Scientist: A phenylalanine in one of the target's loops sits against several side chains of our nanobody. The target is a FeoA domain-containing protein from Thermodesulforhabdus norvegica: MLMKDDNPKCGLFYESRGGSTSGREEVIPLSETKPGDQVRLVRLDGGRLMCARLAHMGLYPGVQVTVVSGGRGAPVIVRKGHSTISIGRGMSRKILVQKLNPS

The starting nanobody, numbered sequentially along its chain, is: QVQLQESGGGLVQTGGSLRLSCKASGRTDGIVAMAWSRQAPGKQREFVASIWYHAGITYYSGSVKGRFTVSRDNAKETVYLQMNDLKPEDSAVYYCAALVIERDGGKYYLTTYWGRGTQVTVSS

Folding the sequences together gives this model.
């Protein structure tokens, strides 16, 4: 599978902090996000099969997505570029994300 | 807490190469990514490259892609930045950063730690 460089161009640390700031942002499971959230994947707590399936869909640590729908036990639907991806509740609990926009 | 120590900076001629190192120490088990940023005088700090620990995925800014390579030595808790084909515009203080997941009060938080930086000067 070829890695595409189509993610947002702003650097992970460039957007997060200047050199003098030590900020602290809550990391939550993808299952606890809300529609409209912009998030970055930071850790996948699943086994190799889950991580491989997600990577095949372009979902791996560092990737930014927008949450389209989800919550309250429903599958979480995210958008990466022009693609939408549906993630079941069990899997979404094992994907840790950083919120990129205040909510 | 995580402490970061950069090394390997210096003076180099245009077209030359340098390898920067960043050694992480302290409570390193929560590190999810390490990154390099740089800051030239009078400019904002800008992203250079990052490496994410779980899958080894790397990201590069457009200005360094193809010339710089970030890599990791797990045994030494060290991340490297190999900088090739250096140009005068690459002159800056290079900072290492670590993104760390930390648990506090039953919740997880993402904290960024920064090193003190190492100077890279590329002469024309």
């Amino acid at each position: 599978m070829l890695m595409k460089d189509d993610n947002p161009k702003c650097g992970l640390f460039y957007e997060s902090r200047g050199g003098s700031t030590s900020g602290r942002e809550e990391v939550i499971p993808l299952s606890e996000t809300k529609p409209g959230d912009q998030v970055r994947l930071v850790r996948l707590d699943g086994g190799r099969l889950m991580c491989a399936r997600l990577a095949h869909m372009g979902l791996y640590p560092g990737v930014q997505v927008t949450v389209v729908s989800g919550g309250r036990g429903a599958p979480v639907i995210v958008r990466k570029g022009h693609s939408t991806i549906s993630i079941g509740r069990g899997m979404s609990r094992k994907i840790l994300v950083q919120k990129l926009n205040p909510s | 807490q995580v402490q970061l120590q950069e090394s390997g900076g210096g003076l180099v001629q245009t077209g030359g190469s340098l390898r920067l190192s960043c050694k992480a120490s302290g409570r390193t088990d929560g590190i999810v990514a390490m990154a390099w940023s740089r800051q030239a005088p009078g400019k904002q700090r800008e992203f250079v490259a990052s490496i994410w620990y779980h899958a080894g995925i790397t990201y590069y800014s457009g200005s360094v892609k193809g010339r710089f390579t970030v890599s990791r030595d797990n045994a030494k808790e060290t991340v490297y930045l190999q900088m090739n084909d250096l140009k005068p515009e690459d002159s800056a203080v290079y900072y290492c950063a670590a993104l760390v997941i930390e648990r506090d009060g039953g919740k997880y938080y993402l904290t960024t730690y920064w090193g003190r930086g190492t100077q890279v000067t590329v002469s024309s």

Colleague: That is target Phe13. Nearby, the binder's CDR2 loop covers target Pro61, and CDR3 runs along target Arg24 to Val27. All structures and binding effects here are computed, not measured.

Scientist: What happens with tyrosine 109 to asparagine and threonine 111 to asparagine, in CDR3?

Colleague: Predicted binding is much weaker. Tyr109 lies against target Arg24 and Glu26, while Thr111 only grazes that arginine. The candidate has no reliable pose, so any new contacts are unknown.

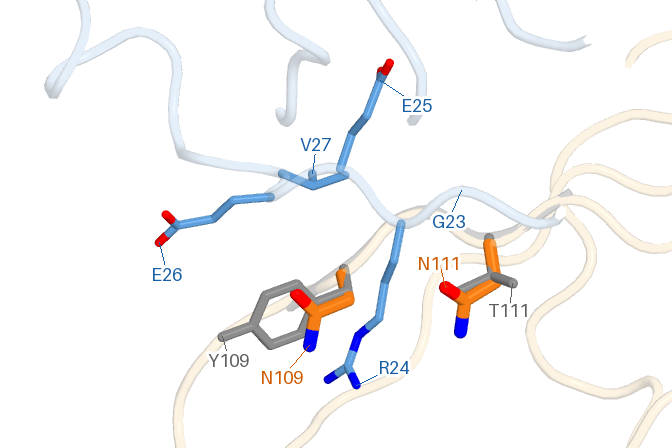
Tyrosine 109 and threonine 111 to asparagine, overlaid on the earlier pose near target Arg24 and Glu26, with old side chains gray, new ones orange and target residues blue. Each close-up shows one of several predicted models, with close polar atoms joined by dashes; the discussion ignores those that don't recur across predictions.

Scientist: And lysine 107 to arginine with tyrosine 109 to leucine?

Colleague: That is a poorer predicted binder, again without a dependable pose. Lys107 hardly reaches target Glu26, so losing the ring at 109 is the likelier cause.

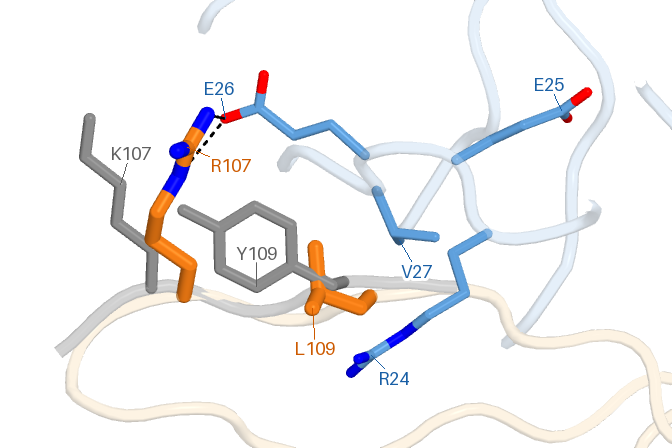
Lysine 107 to arginine and tyrosine 109 to leucine, near target Arg24 and Glu26.

Scientist: What about alanine 35 to leucine, in CDR1?

Colleague: Predicted binding is about the same. Either side chain meets target Phe13, but the pose shifts and binder Leu110 loses its packing on target Val27 and Gln98. The starting design remains the current lead.

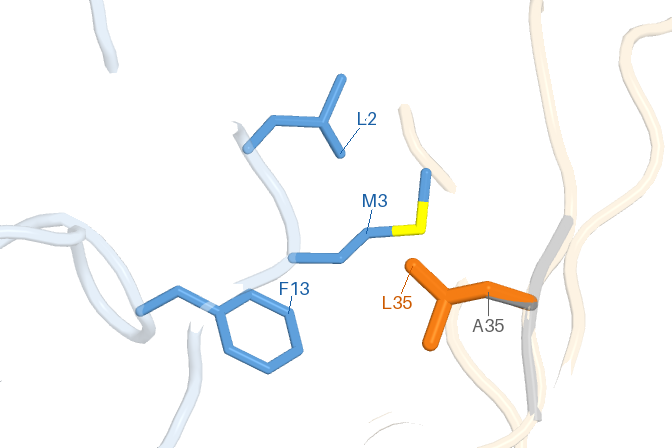
Alanine 35 to leucine near target Phe13, with the old binder overlaid on the new pose.

Scientist: Take tryptophan 52 to leucine and tyrosine 59 to phenylalanine in CDR2, plus isoleucine 101 to glutamate and tyrosine 109 to arginine in CDR3.

Colleague: Together they are predicted to diminish binding sharply, and no trustworthy pose emerges. They remove the rings at 52 and 109, the hydroxyl that can bond to target Pro61's backbone, and the isoleucine resting on target Arg43. Their effects cannot be separated.

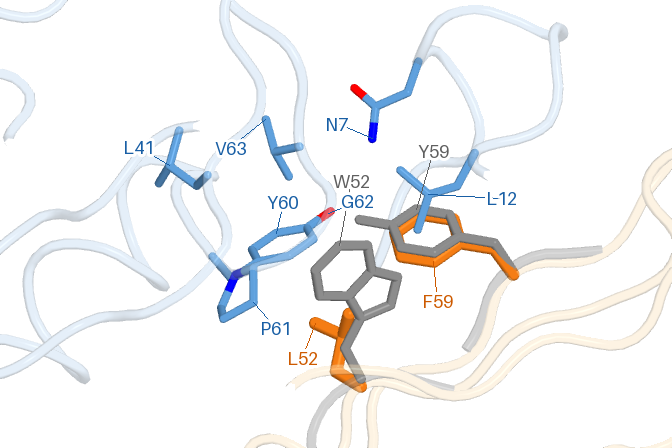
Tryptophan 52 to leucine and tyrosine 59 to phenylalanine, overlaid on the earlier pose near target Pro61 and Gly62.

Scientist: How does histidine 54 to glutamine fare, in CDR2?

Colleague: It is predicted to boost binding greatly, and becomes the current lead. Histidine only brushes target Leu44 and Pro61. In a shifted pose, glutamine packs against both and hydrogen-bonds to Leu44's backbone. Its flexible amide probably reaches a partner that the stiffer ring cannot.

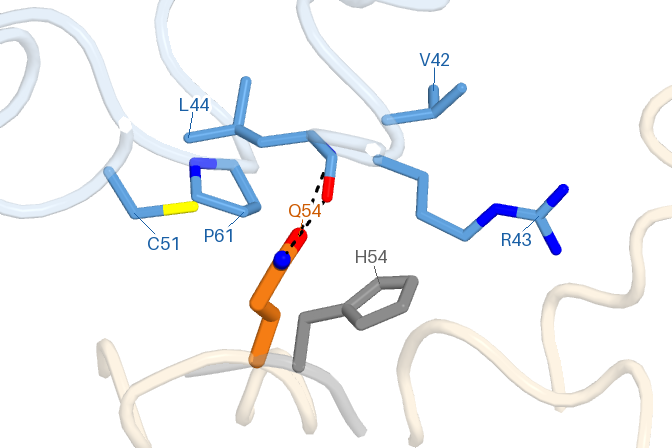
Histidine 54 to glutamine, beside target Leu44 and Pro61.

Scientist: Then alanine 97 to valine with tyrosine 108 to leucine, in CDR3?

Colleague: Predicted binding is stronger, so both carry forward. Valine reaches target Phe13, which alanine no longer touches steadily. Leu108 keeps the backbone hydrogen bond to target Val27 and adds packing there, while binder Thr112 gains a backbone bond to target Gly23. Either hydrophobic contact might help.

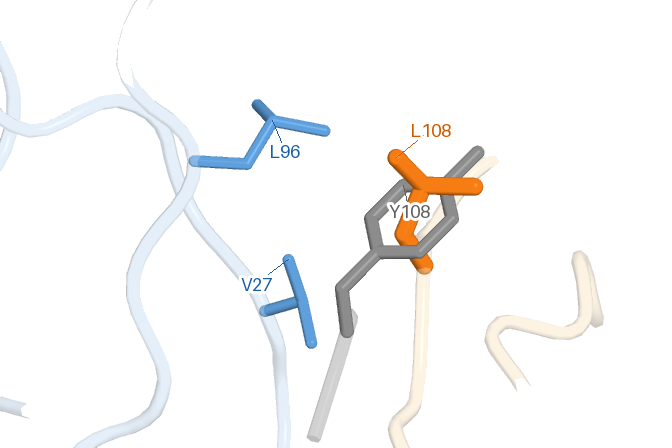
Tyrosine 108 to leucine, near target Val27 and Leu96.

Scientist: What of alanine 33 to isoleucine in CDR1, tryptophan 52 to tyrosine, isoleucine 57 to asparagine in CDR2, and leucine 99 to glycine in CDR3?

Colleague: This is a better predicted binder and becomes the current lead. Ile33 gains contact with target Gly11 and Phe13 as Gly99 largely withdraws from Phe13. Tyr52 trades packing on target Arg40 and Val42 for a hydrogen bond to target Cys10's backbone. Asn57 bonds to target Pro61's backbone in place of binder Tyr59. No single change can take the credit.

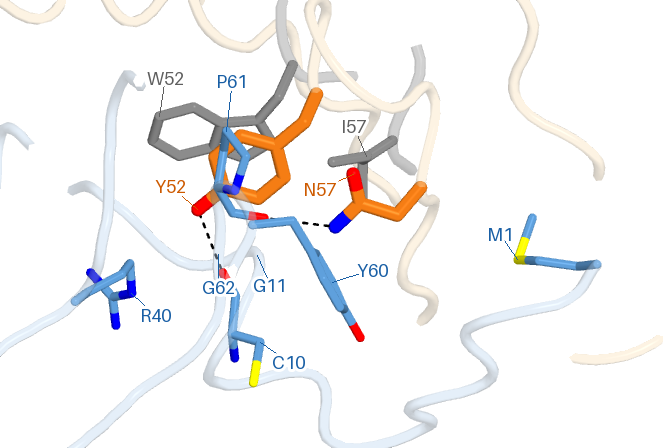
Tryptophan 52 to tyrosine and isoleucine 57 to asparagine, near target Cys10, Tyr60 and Pro61.

Scientist: Suppose we take tyrosine 109 to asparagine alone.

Colleague: Predicted binding is far weaker, with no reliable pose. The ring spans target Arg24, Glu25 and Glu26, whose charged side chains also offer flat and nonpolar surfaces. A small amide presumably cannot cover them.

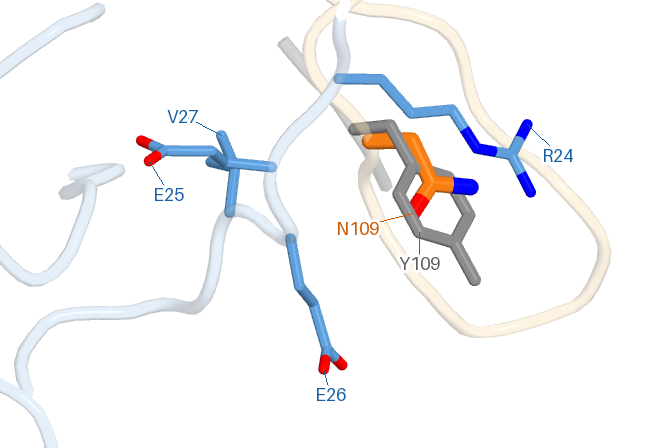
Tyrosine 109 to asparagine, overlaid on the earlier pose near target Arg24 to Val27.

Scientist: And asparagine 57 to isoleucine with leucine 108 to tyrosine?

Colleague: The pair is predicted to diminish binding. Isoleucine touches target Tyr60 and Pro61, but its side chain cannot hydrogen-bond, and binder Tyr59 resumes that role. Tyr108 keeps its backbone bond but leaves target Leu96, where leucine now rests.

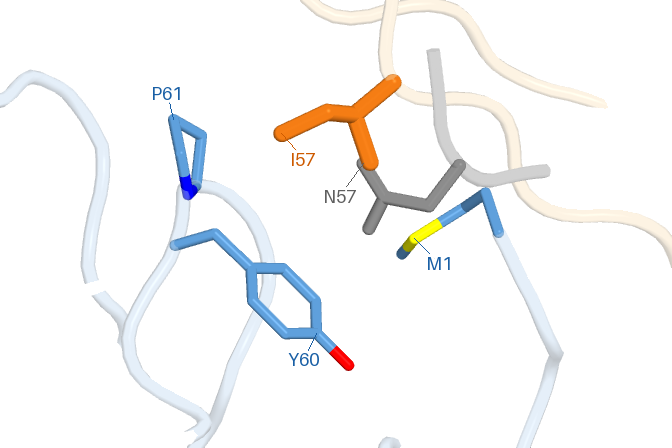
Asparagine 57 to isoleucine, beside target Tyr60 and Pro61.

Scientist: What about leucine 110 to phenylalanine and threonine 111 to valine, in CDR3?

Colleague: That makes a poorer predicted binder. Position 110 still touches target Phe13 and bonds to Glu25's backbone, and 111 still meets target Arg24. However, binder Ile33 and framework Phe47 lose some packing on the Phe13 loop, perhaps because the larger ring nudges it.

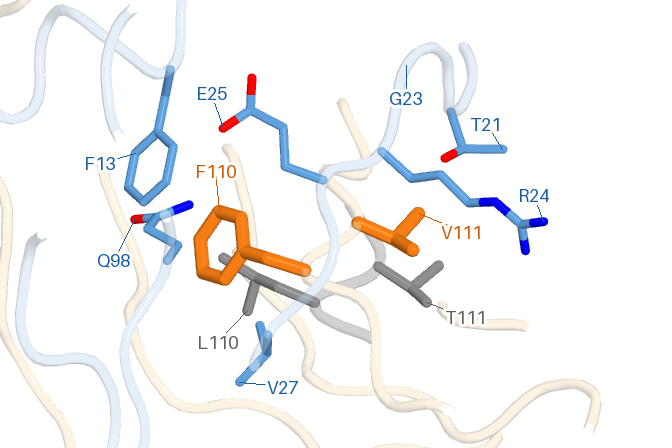
Leucine 110 to phenylalanine and threonine 111 to valine, near target Phe13, Arg24 and Glu25.

Scientist: How about tyrosine 109 to phenylalanine?

Colleague: Predicted binding is essentially unchanged, and the current lead stays. Phenylalanine covers the same target residues, Arg24 to Glu26, suggesting that the ring matters more than the hydroxyl.

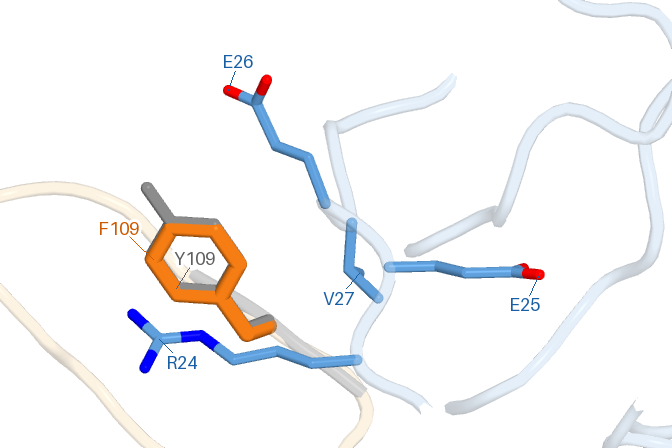
Tyrosine 109 to phenylalanine, against target Arg24, Glu25 and Glu26.

Scientist: And tyrosine 52 to tryptophan with leucine 108 to threonine?

Colleague: Predicted binding holds about level, so neither is kept. Tryptophan gives up the bond to target Cys10 but regains Arg40 and Val42, possibly an even trade. Threonine retains the backbone bond to target Val27 and packs there instead of on Leu96.

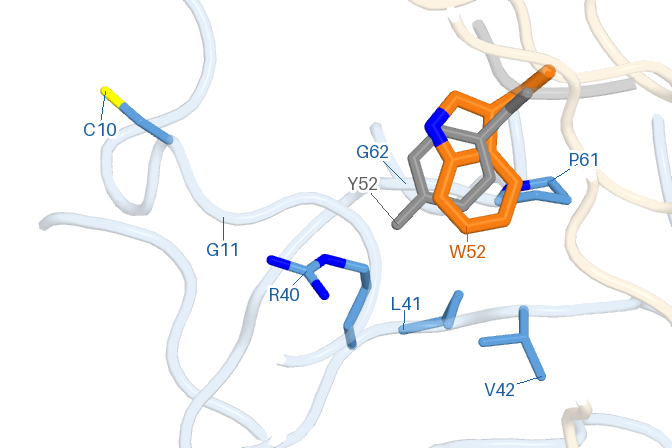
Tyrosine 52 to tryptophan, near target Cys10, Arg40, Val42 and Pro61.

Scientist: What does tyrosine 52 to glutamine do?

Colleague: It is predicted to diminish binding. Glutamine touches target Leu12 and Pro61 but loses the Cys10 bond and the Gly62 contact. Glycine leaves backbone exposed, which a flat ring probably covers better.

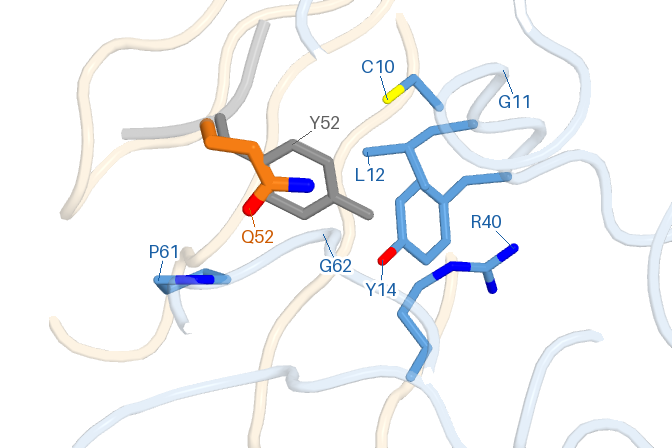
Tyrosine 52 to glutamine, near target Cys10, Leu12, Pro61 and Gly62.

Scientist: And leucine 108 to tyrosine by itself?

Colleague: It is a comparable predicted binder, and leucine stays. Both bond to target Val27 through the backbone and touch Leu96. This suggests that isoleucine 57 drives the loss in the earlier pairing.

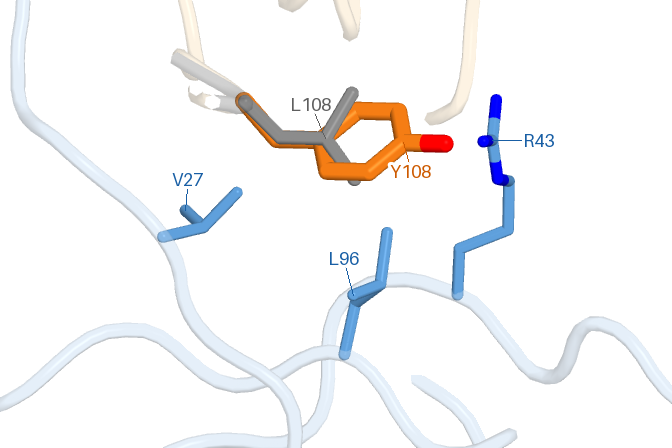
Leucine 108 to tyrosine, near target Val27 and Leu96.

Scientist: Consider threonine 58 to glycine and tyrosine 59 to glycine in CDR2, with tyrosine 109 to asparagine and tyrosine 113 to histidine in CDR3.

Colleague: Predicted binding is much weaker. The pose shifts, position 59 loses target Asp5, Cys10 and Gly11, and Asn109 touches only target Arg24. Positions 58 and 113 make little contact either way. Asparagine 109 is costly alone, so the others' share is unclear.

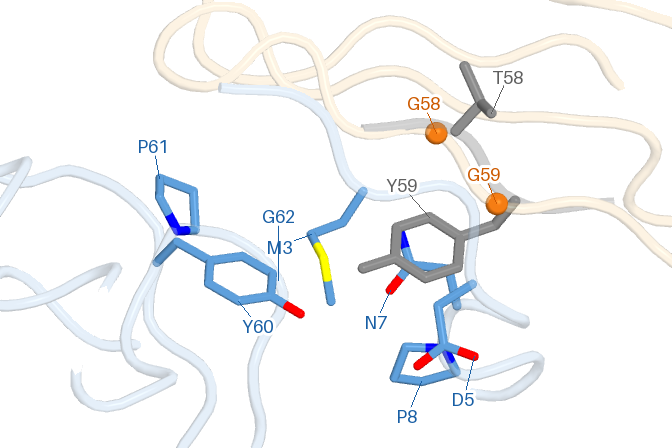
Threonine 58 and tyrosine 59 to glycine, near target Asp5 and Asn7.

Scientist: What about tyrosine 52 to glutamate with leucine 108 to tyrosine?

Colleague: That is a far poorer predicted binder. Glu52 keeps only target Pro61, while Tyr108 retains its contacts. Since tyrosine 108 is tolerated alone, glutamate is the likely cause: it removes the ring and may partly bury a charge.

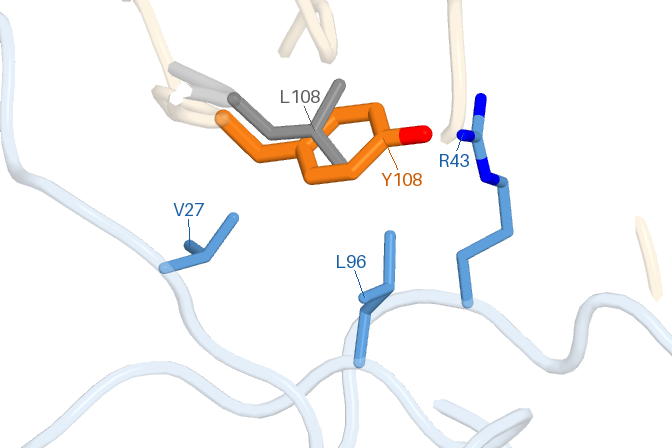
Leucine 108 to tyrosine, near target Val27, Arg43 and Leu96.

Scientist: And alanine 35 to proline, tyrosine 59 to tryptophan, leucine 108 to methionine and tyrosine 109 to glutamate?

Colleague: They are predicted to diminish binding greatly, leaving no dependable pose. Proline may distort the binder strand facing target Phe13, and glutamate replaces the ring beside acidic target Glu25 and Glu26. Neither explanation is tested separately.

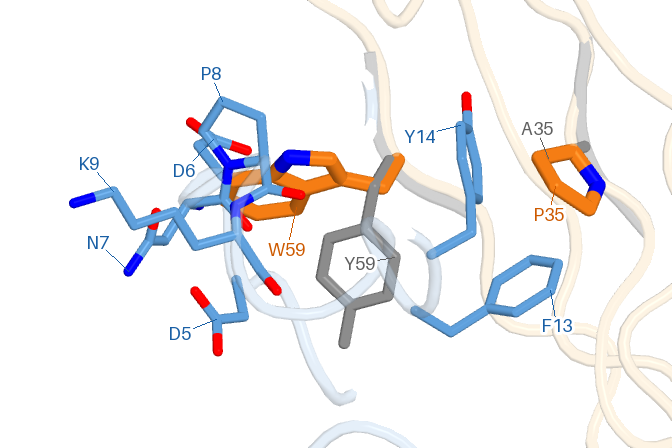
Tyrosine 59 to tryptophan and alanine 35 to proline, overlaid on the earlier pose near target Asp5 and Phe13.

Scientist: Which candidate is best overall?

Colleague: The current lead, carrying Ile33, Tyr52, Gln54, Asn57, Val97, Gly99 and Leu108. Its modelled interface is confident, and its predicted binding is far stronger than the starting design's. Its sequence is: QVQLQESGGGLVQTGGSLRLSCKASGRTDGIVIMAWSRQAPGKQREFVASIYYQAGNTYYSGSVKGRFTVSRDNAKETVYLQMNDLKPEDSAVYYCVAGVIERDGGKLYLTTYWGRGTQVTVSS

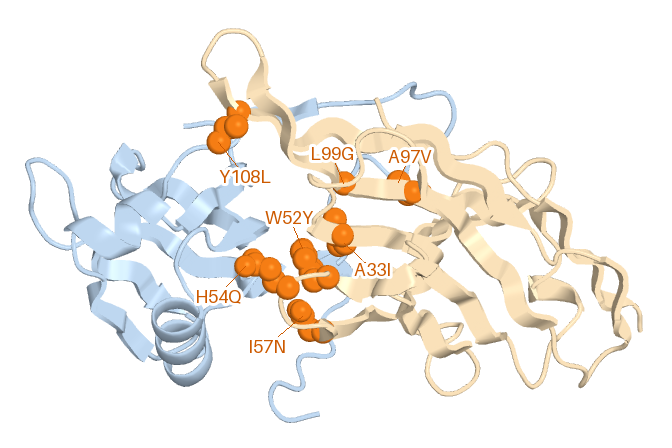
The final complex, with the target pale blue, the binder pale orange and side chains that differ from the start as orange spheres.

Scientist: So what does this target want from a binder?

Colleague: The predictions favor aromatic rings at binder 109, over target Arg24 to Glu26, and at 52, over target Pro61 and Gly62. They favor glutamine at 54 and probably asparagine at 57, both bonding to target backbone. Hydrophobic Ile33, Ala35, Val97 and Leu110 surround target Phe13, though extra bulk at 35 or 110 shows no benefit. CDR3 pairs with the target through its backbone, which may be why 108 accepts varied side chains. Above all, avoid replacing the rings at 52 and 109 with small polar or charged residues.